The target was the antibiotic biosynthesis monooxygenase from Eubacteriales, possibly a single domain of it.

Target sequence: MITINVLLKVKAEKEQDYLAFLDDMVQKSRQDDGCLFYDHFRNVKHHNEYIIVENWADDESVEKHNQTTHLKTFLEKIPAYLEEEIVLKISRS

Starting nanobody, numbered sequentially along the chain: DVQLQASGGGSVQAGGSLRLSCVASQNKTFRYGDGWYRQVPGSQRERVALILFGKPQYAGSVEGRFTISRDNAKNSIYLQMNNLKPEDSAVYYCRASYDEYYWGQGTQVTVSS

Predicted starting complex, target first:
């Protein structure tokens, strides 16, 4: 099982558009083959900070997800919403 | 342990090119969020180029001039640096996001006018 945590710090003025954009990507990603968990959460203490929590069956499932239109669109557009680069935390089990 | 070894730095005149290489000690190291950072003395390390889930992303100052690539058969990532400027002079570090962040030792790039 692959766990991917994506930490995001969102520009305050773009937060509403960010949330709508993310909701679409999350809904589509949950349907990807080998997706075991995919959801988006807000930091209760730092309201412009978010995390995407992802669980995948294996590396091949993540590679298939990486080829989807919804992930490619996310990677193309997400820099415009962020104050800084994303942070990745990856675990293997 | 994952170990990264960066190479390909050197001295070049402005307008020149260099190709940096970073090799990992273990197979399947370069998968999710791997790339190149640089640091000048007295400054923080800054992102230069990253392959994020297979999509290259670049700092604005290098976009159009630098190209990041990955060769999984060689357990390597590369940075092709074209049209180099004196402002690109720095120590360049590779980074891998395997199960935590791993850093190479750095390779010096010096661009003279």
């Amino acid at each position: 099982m692959i766990t991917i945590n994506v930490l995001l710090k969102v520009k305050a003025e773009k937060e509403q558009d960010y949330l709508a954009f993310l909701d679409d990507m999350v809904q589509k990603s949950r349907q990807d083959d080998g997706c075991l968990f995919y959801d988006h959460f807000r930091n209760v203490k730092h309201h412009n900070e978010y995390i995407i929590v992802e669980n995948w069956a294996d590396d091949e499932s993540v590679e298939k997800h990486n080829q989807t239109t919804h992930l490619k669109t996310f990677l193309e557009k997400i820099p415009a919403y962020l104050e800084e680069e994303i942070v990745l935390k990856i675990s293997r089990s | 342990d994952v170990q990264l070894q960066a190479s390909g730095g050197g001295s070049v005149q402005a307008g020149g090119s260099l190709r940096l290489s970073c090799v990992a000690s273990q197979n399947k190291t370069f998968r999710y969020g791997d790339g190149w950072y640089r640091q000048v003395p007295g400054s923080q390390r800054e992102r230069v180029a990253l392959i994020l889930f297979g999509k290259p992303q670049y700092a604005g100052s290098v976009e159009g001039r630098f190209t990041i690539s990955r060769d999984n058969a060689k357990n390597s990532i590369y940075l092709q640096m074209n049209n180099l400027k004196p402002e690109d002079s720095a120590v360049y570090y590779c980074r891998a996001s395997y199960d935590e962040y791993y850093w190479g030792q750095g390779t010096q790039v010096t661009v003279s006018s």

All structures and binding effects described here were inferred by computation, not observed in experiments.

The first mutant, S97→R, changed a CDR3 serine of the binder that only grazed I90, on a strand of the target. It ranked far worse than the starting design, which remained the reference. No reliable binding pose emerged, probably because a long, charged arginine could not fit where the small serine had been.

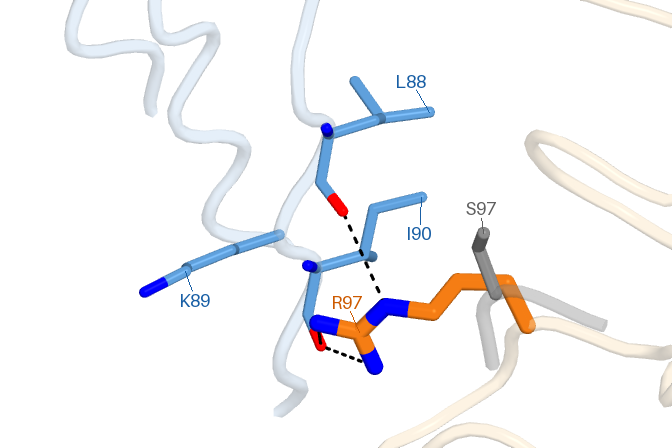
S97→R is shown near target L88, K89 and I90, with the old side chain in gray, the new one in orange and target residues in blue. In every panel, a dashed line is a polar contact in that particular model; the text follows the consensus of the predictions, so the two can differ.

In K28→D/S97→A, the CDR1 lysine had been in marginal contact with target R92, and the serine with target I90. Predicted binding was stronger, and this mutant became the reference. D28 still only brushed R92, while A97 lay lightly against target L88 and I90. Reversing the charge near an arginine may have helped, as may putting a methyl group beside hydrophobic residues, but the two effects could not be separated.

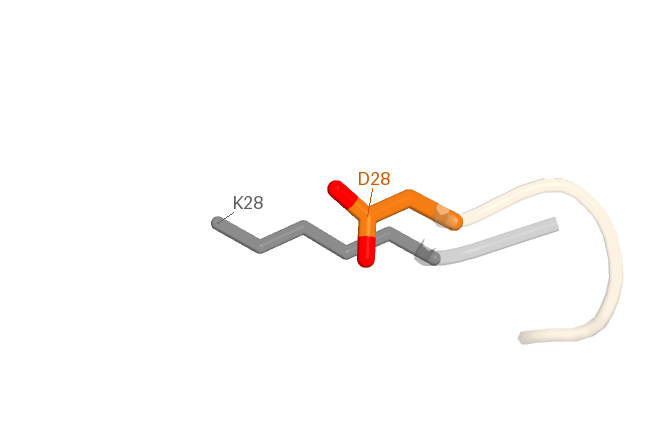
K28→D is shown with no target residue near enough to draw.

F53→A removed a CDR2 ring that rested against target I4, N66, L75 and L88. The mutant was expected to be a much weaker binder. The complex could not be modelled with confidence, suggesting that the ring filled a largely hydrophobic space between the target's helical and strand residues that alanine was too small to occupy.

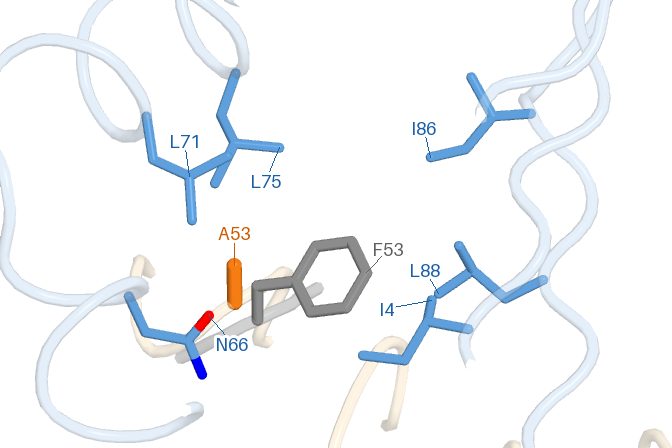
F53→A is shown with target I4, N66, L71, L75, I86 and L88.

Y32→I replaced a CDR1 tyrosine that hydrogen-bonded to target D59 and lay against target V62 and I90. This mutant was inferior by the score. Isoleucine kept I90 and reached target I4, but lost V62 and the hydrogen bond. Among other changes, binder D28 came close to the like-charged D59. Hydrophobic bulk alone apparently could not replace a ring tipped with a hydroxyl.

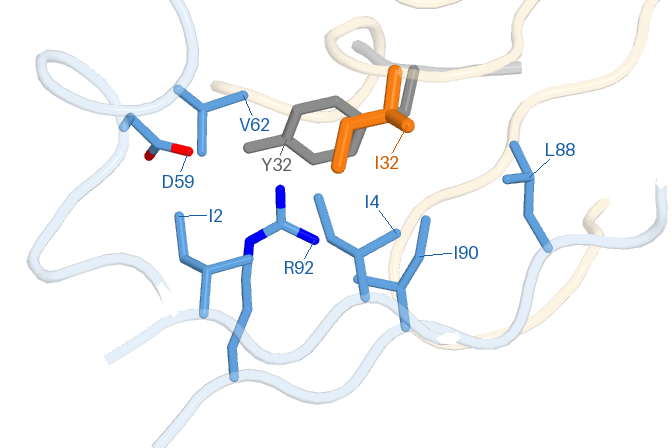
Y32→I is shown with target I2, I4, D59, V62, L88, I90 and R92.

With D28→I, the aspartate at the fringe of target R92 gave way to a branched hydrocarbon. Predicted binding was far weaker, and no dependable pose was found. So faint a contact did not explain the loss, although a polar residue may have been needed to keep CDR1 in shape.

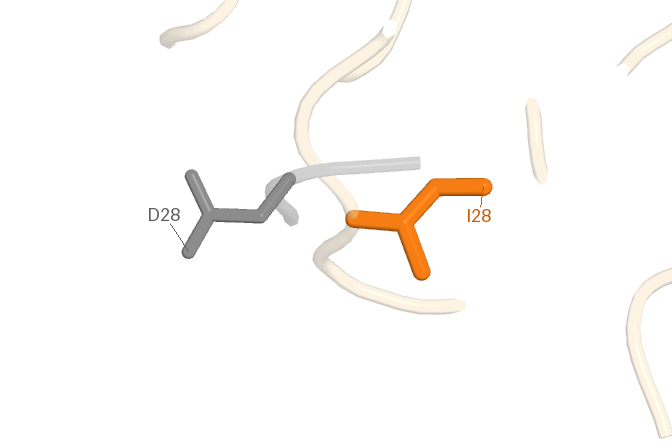
D28→I is shown without target residues, as none lay close enough.

A97→G took away the methyl group that lightly touched target L88 and I90. The substitution was predicted to destabilize the complex severely, and the binder could not be placed with confidence. Glycine frees the backbone, so a looser CDR3 may have mattered more than the small contacts that were removed.

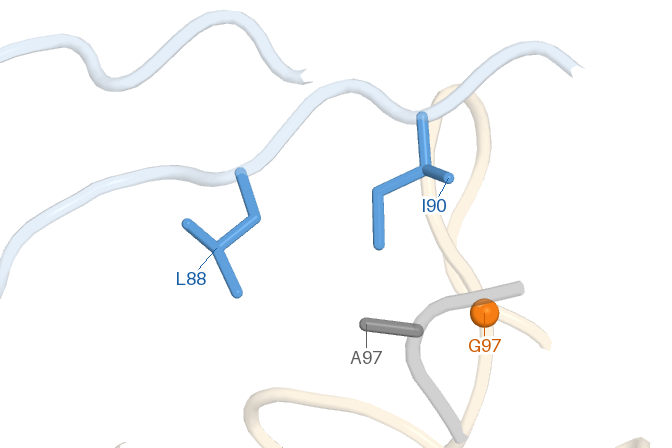
A97→G is shown on the earlier design's pose, with target L88 and I90.

R31→L/F53→A altered CDR1 and CDR2 together. In the reference, R31 formed a salt bridge with target D59 but sat near the positive R92 of the target, and F53 contacted target I4, N66, L75 and L88. The mutant ranked far worse. L31 rested against D59 without a salt bridge, and A53 retained only N66. Since F53→A had been very damaging alone, the missing ring could account for the result, leaving the effect of leucine unknown.

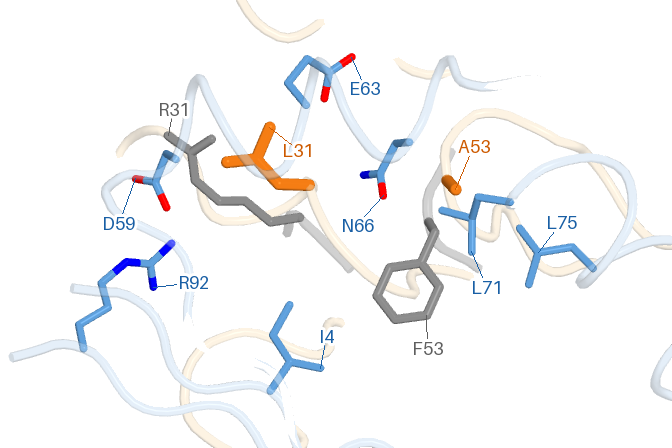
R31→L/F53→A is shown with target I4, D59, E63, N66, L71, L75 and R92.

A97→N put a polar amide in place of the alanine beside target L88 and I90. It was expected to be a weaker binder. N97 made a hydrogen bond to the backbone of L88, but binder Y37 lost its hold on target E85, and binder Q57 its bond to the backbone of target L75. Accommodating the larger side chain seemed to cost more than the new bond returned.

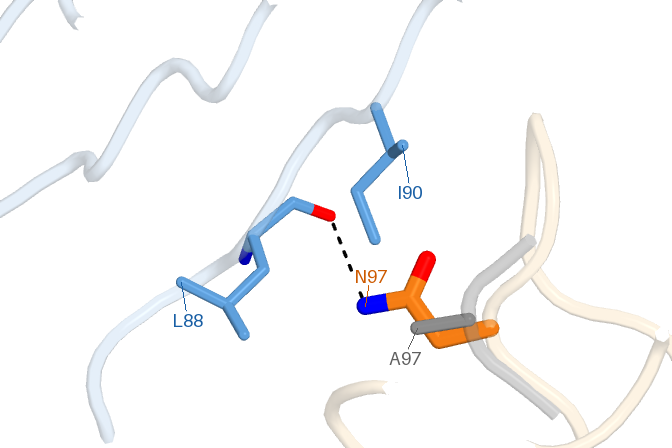
A97→N is shown with target L88 and I90.

Y98→L exchanged a CDR3 tyrosine that leaned on target R92. The mutant was superior by the score and became the reference, carrying K28→D/S97→A with it. Both L98 and binder D99 now formed backbone-to-backbone hydrogen bonds with target I90, although binder R31 lost its salt bridge with target D59. The smaller side chain plausibly let CDR3 settle against the target strand, much as neighbouring strands pair in a sheet.

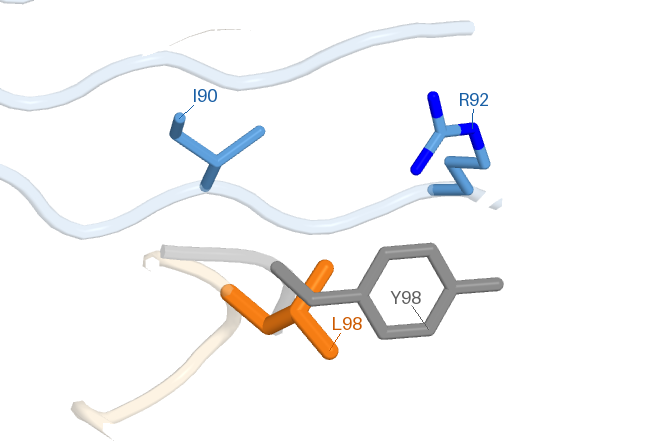
Y98→L is shown with target I90 and R92.

Y32→Q returned to the tyrosine that bonded to target D59 and contacted target V62 and I90. Predicted binding was much weaker than for the reference, with no trustworthy pose. Glutamine can donate hydrogen bonds, but it presumably lacked the broad, rigid surface needed against valine and isoleucine.

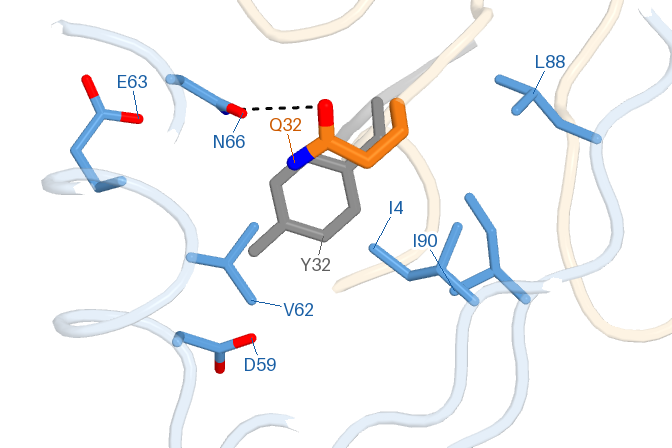
Y32→Q is shown with target I4, D59, V62, E63, N66, L88 and I90.

Y32→A cut the same tyrosine back to a methyl group, removing the parts that met target D59, V62 and I90. It ranked far worse and also gave no credible complex. Of the replacements, isoleucine had done the least harm, which suggested that nonpolar bulk was the basic need here and that tyrosine added reach and a hydrogen bond.

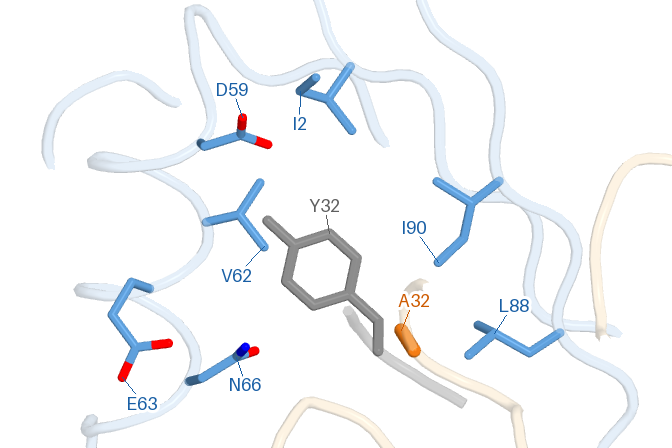
Y32→A is shown with target I2, D59, V62, E63, N66, L88 and I90.

G33→R added a long side chain to a CDR1 glycine that just reached target L88. This was predicted to destabilize the complex greatly, and the pose was left uncertain. There may have been no room for a charged group against the leucine, or the loop may have needed a backbone shape that favors glycine.

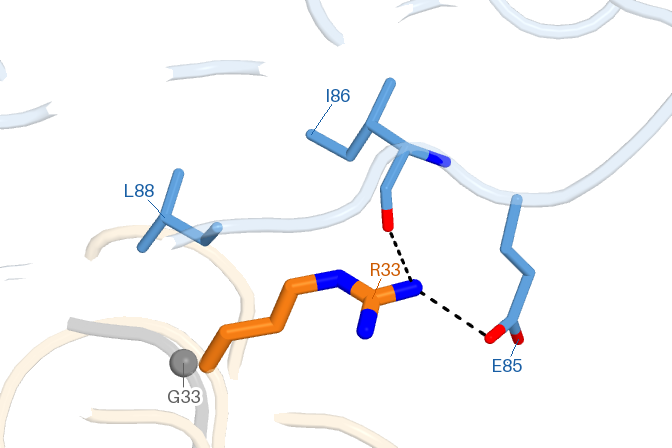
G33→R is shown with target E85, I86 and L88.

L52→I swapped one isomer for another in CDR2, where the leucine nestled against target L75 and I86. The mutant was inferior by the score. I52 contacted target L88 instead of those residues. As both side chains are hydrophobic and equal in size, shape was the likely cause, with isoleucine branching closer to the backbone.

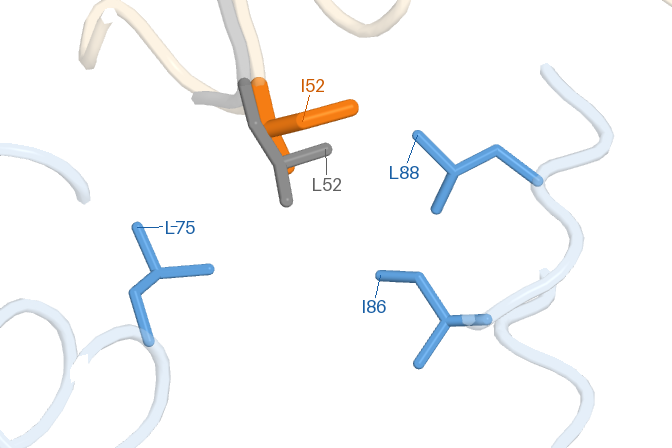
L52→I is shown with target L75, I86 and L88.

R31→S shortened an arginine that, in the current reference, formed a salt bridge with target E63 while still lying near target R92. It was expected to be a stronger binder and became the new reference. S31 tucked against target I90, with both the salt bridge and the like-charge pairing gone. Exposed salt bridges often contribute little, so relief from repulsion and a closer fit may have outweighed the loss.

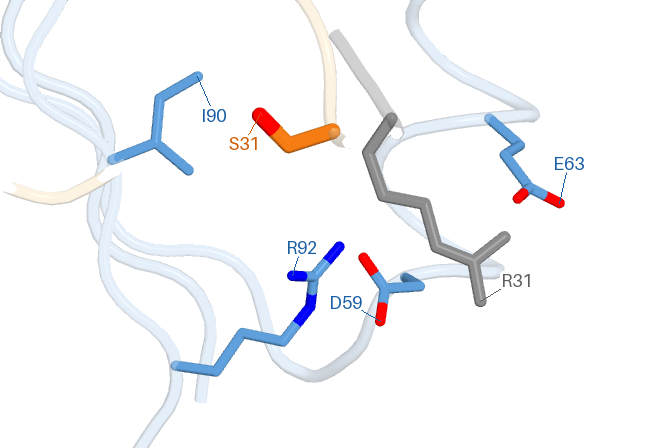
R31→S is shown with target D59, E63, I90 and R92.

D99→A changed a CDR3 residue whose backbone was hydrogen-bonded to that of target I90. Predicted binding was far weaker. The pose shifted and A99 made no lasting contact, while binder S31 lost I90 and binder D28 lost a backbone hydrogen bond to target R92. Alanine has the same backbone groups, so the aspartate side chain probably acted indirectly, perhaps by holding the loop in position.

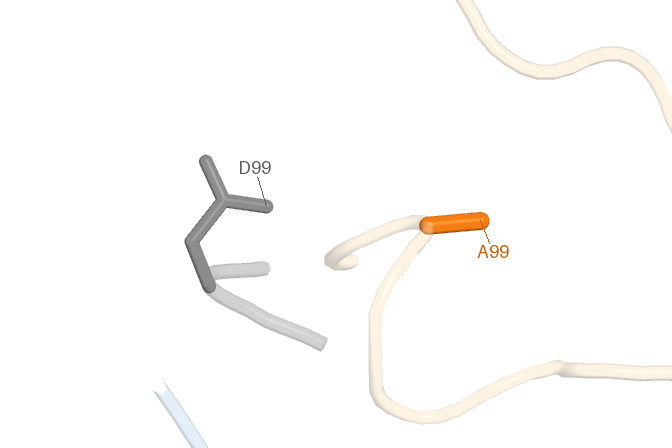
D99→A is shown with the old binder laid onto the new pose and no target residue near enough to draw.

D28→Y placed an aromatic ring at the position that had that backbone hydrogen bond with target R92. The mutant ranked far worse, and no convincing pose was obtained. Together with D28→I, this hinted that the position tolerated bulky, largely nonpolar side chains poorly, whereas both lysine and aspartate had been accommodated.

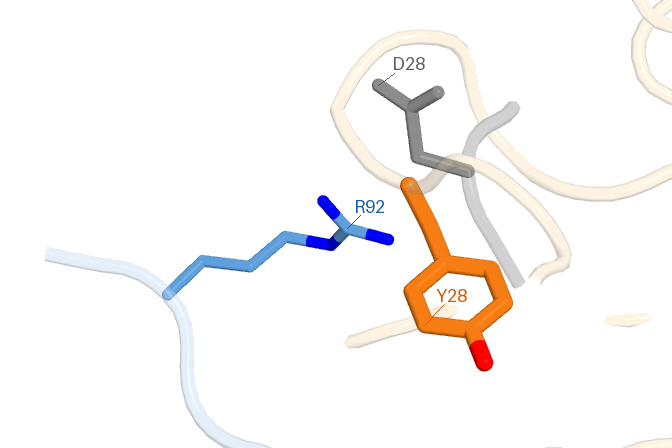
D28→Y is shown with target R92.

K55→F replaced a CDR2 lysine that lay along target L75. Predicted binding was essentially unchanged, and the reference kept its lysine. F55 contacted target K72 as well as L75, but binder F53 lost touch with target I4. The gain and loss may have cancelled, and either a lysine's hydrocarbon stem or a ring seemed able to cover L75.

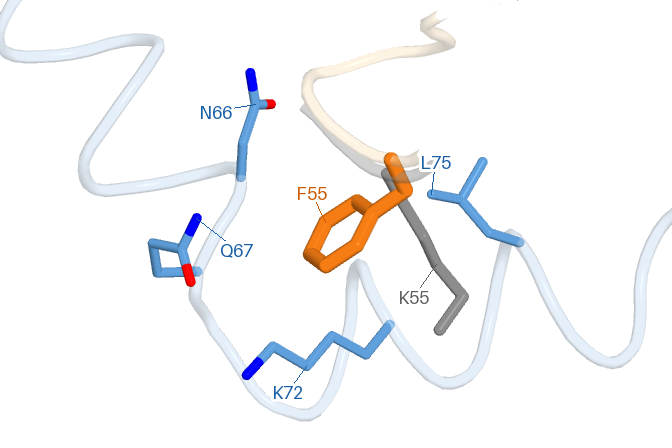
K55→F is shown with target N66, Q67, K72 and L75.

F30→P substituted a CDR1 phenylalanine that had only a glancing contact with target R92. It was expected to be a much weaker binder, and the complex had no well-defined pose. That contact could hardly explain the result. Proline restricts the backbone and lacks an amide hydrogen, so it may have distorted the loop that presents binder Y32.

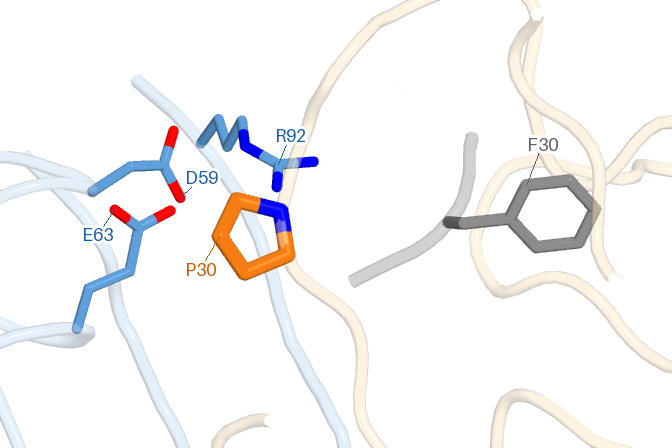
F30→P is shown on the earlier design's pose, with target D59, E63 and R92.

The best design overall was the last reference, K28→D/R31→S/S97→A/Y98→L. It ranked far better than the starting nanobody, and its interface was predicted with confidence.

Final sequence: DVQLQASGGGSVQAGGSLRLSCVASQNDTFSYGDGWYRQVPGSQRERVALILFGKPQYAGSVEGRFTISRDNAKNSIYLQMNNLKPEDSAVYYCRAALDEYYWGQGTQVTVSS

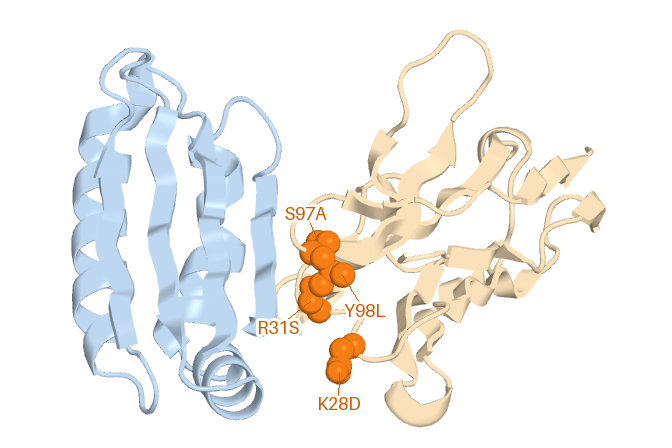
The whole final complex is shown with the target in pale blue, the binder in pale orange and the side chains that differ from the start as orange spheres.

The predictions favored a binder that covered the target's hydrophobic surface with well-fitted side chains and paired its backbone with the strand running from V87 to R92. Binder position 53 needed a large hydrophobic group, with phenylalanine meeting target I4, L71, L75 and L88. Position 32 did best with tyrosine, which covered target V62 and I90 and bonded to D59, and position 52 preferred leucine against target L75 and I86. In CDR3, leucine at 98 and aspartate at 99 supported backbone bonds to target I90. Binder Y37 and Y101 added hydrogen bonds to target E85 and the L88 backbone, respectively, though neither was varied.

Around these anchors, the predictions favored a small serine at binder position 31, a small side chain such as alanine at 97, and a polar residue such as aspartate at 28, while 55 accepted lysine or phenylalanine. They argued against trimming Y32, F53 or D99, against arginine at 33 or 97 and asparagine at 97, and against bulky hydrophobic residues at 28. Positive charge near target R92 also seemed best avoided, as did glycine at 97 and proline at 30, which may upset the loops even where direct contact with the target is slight.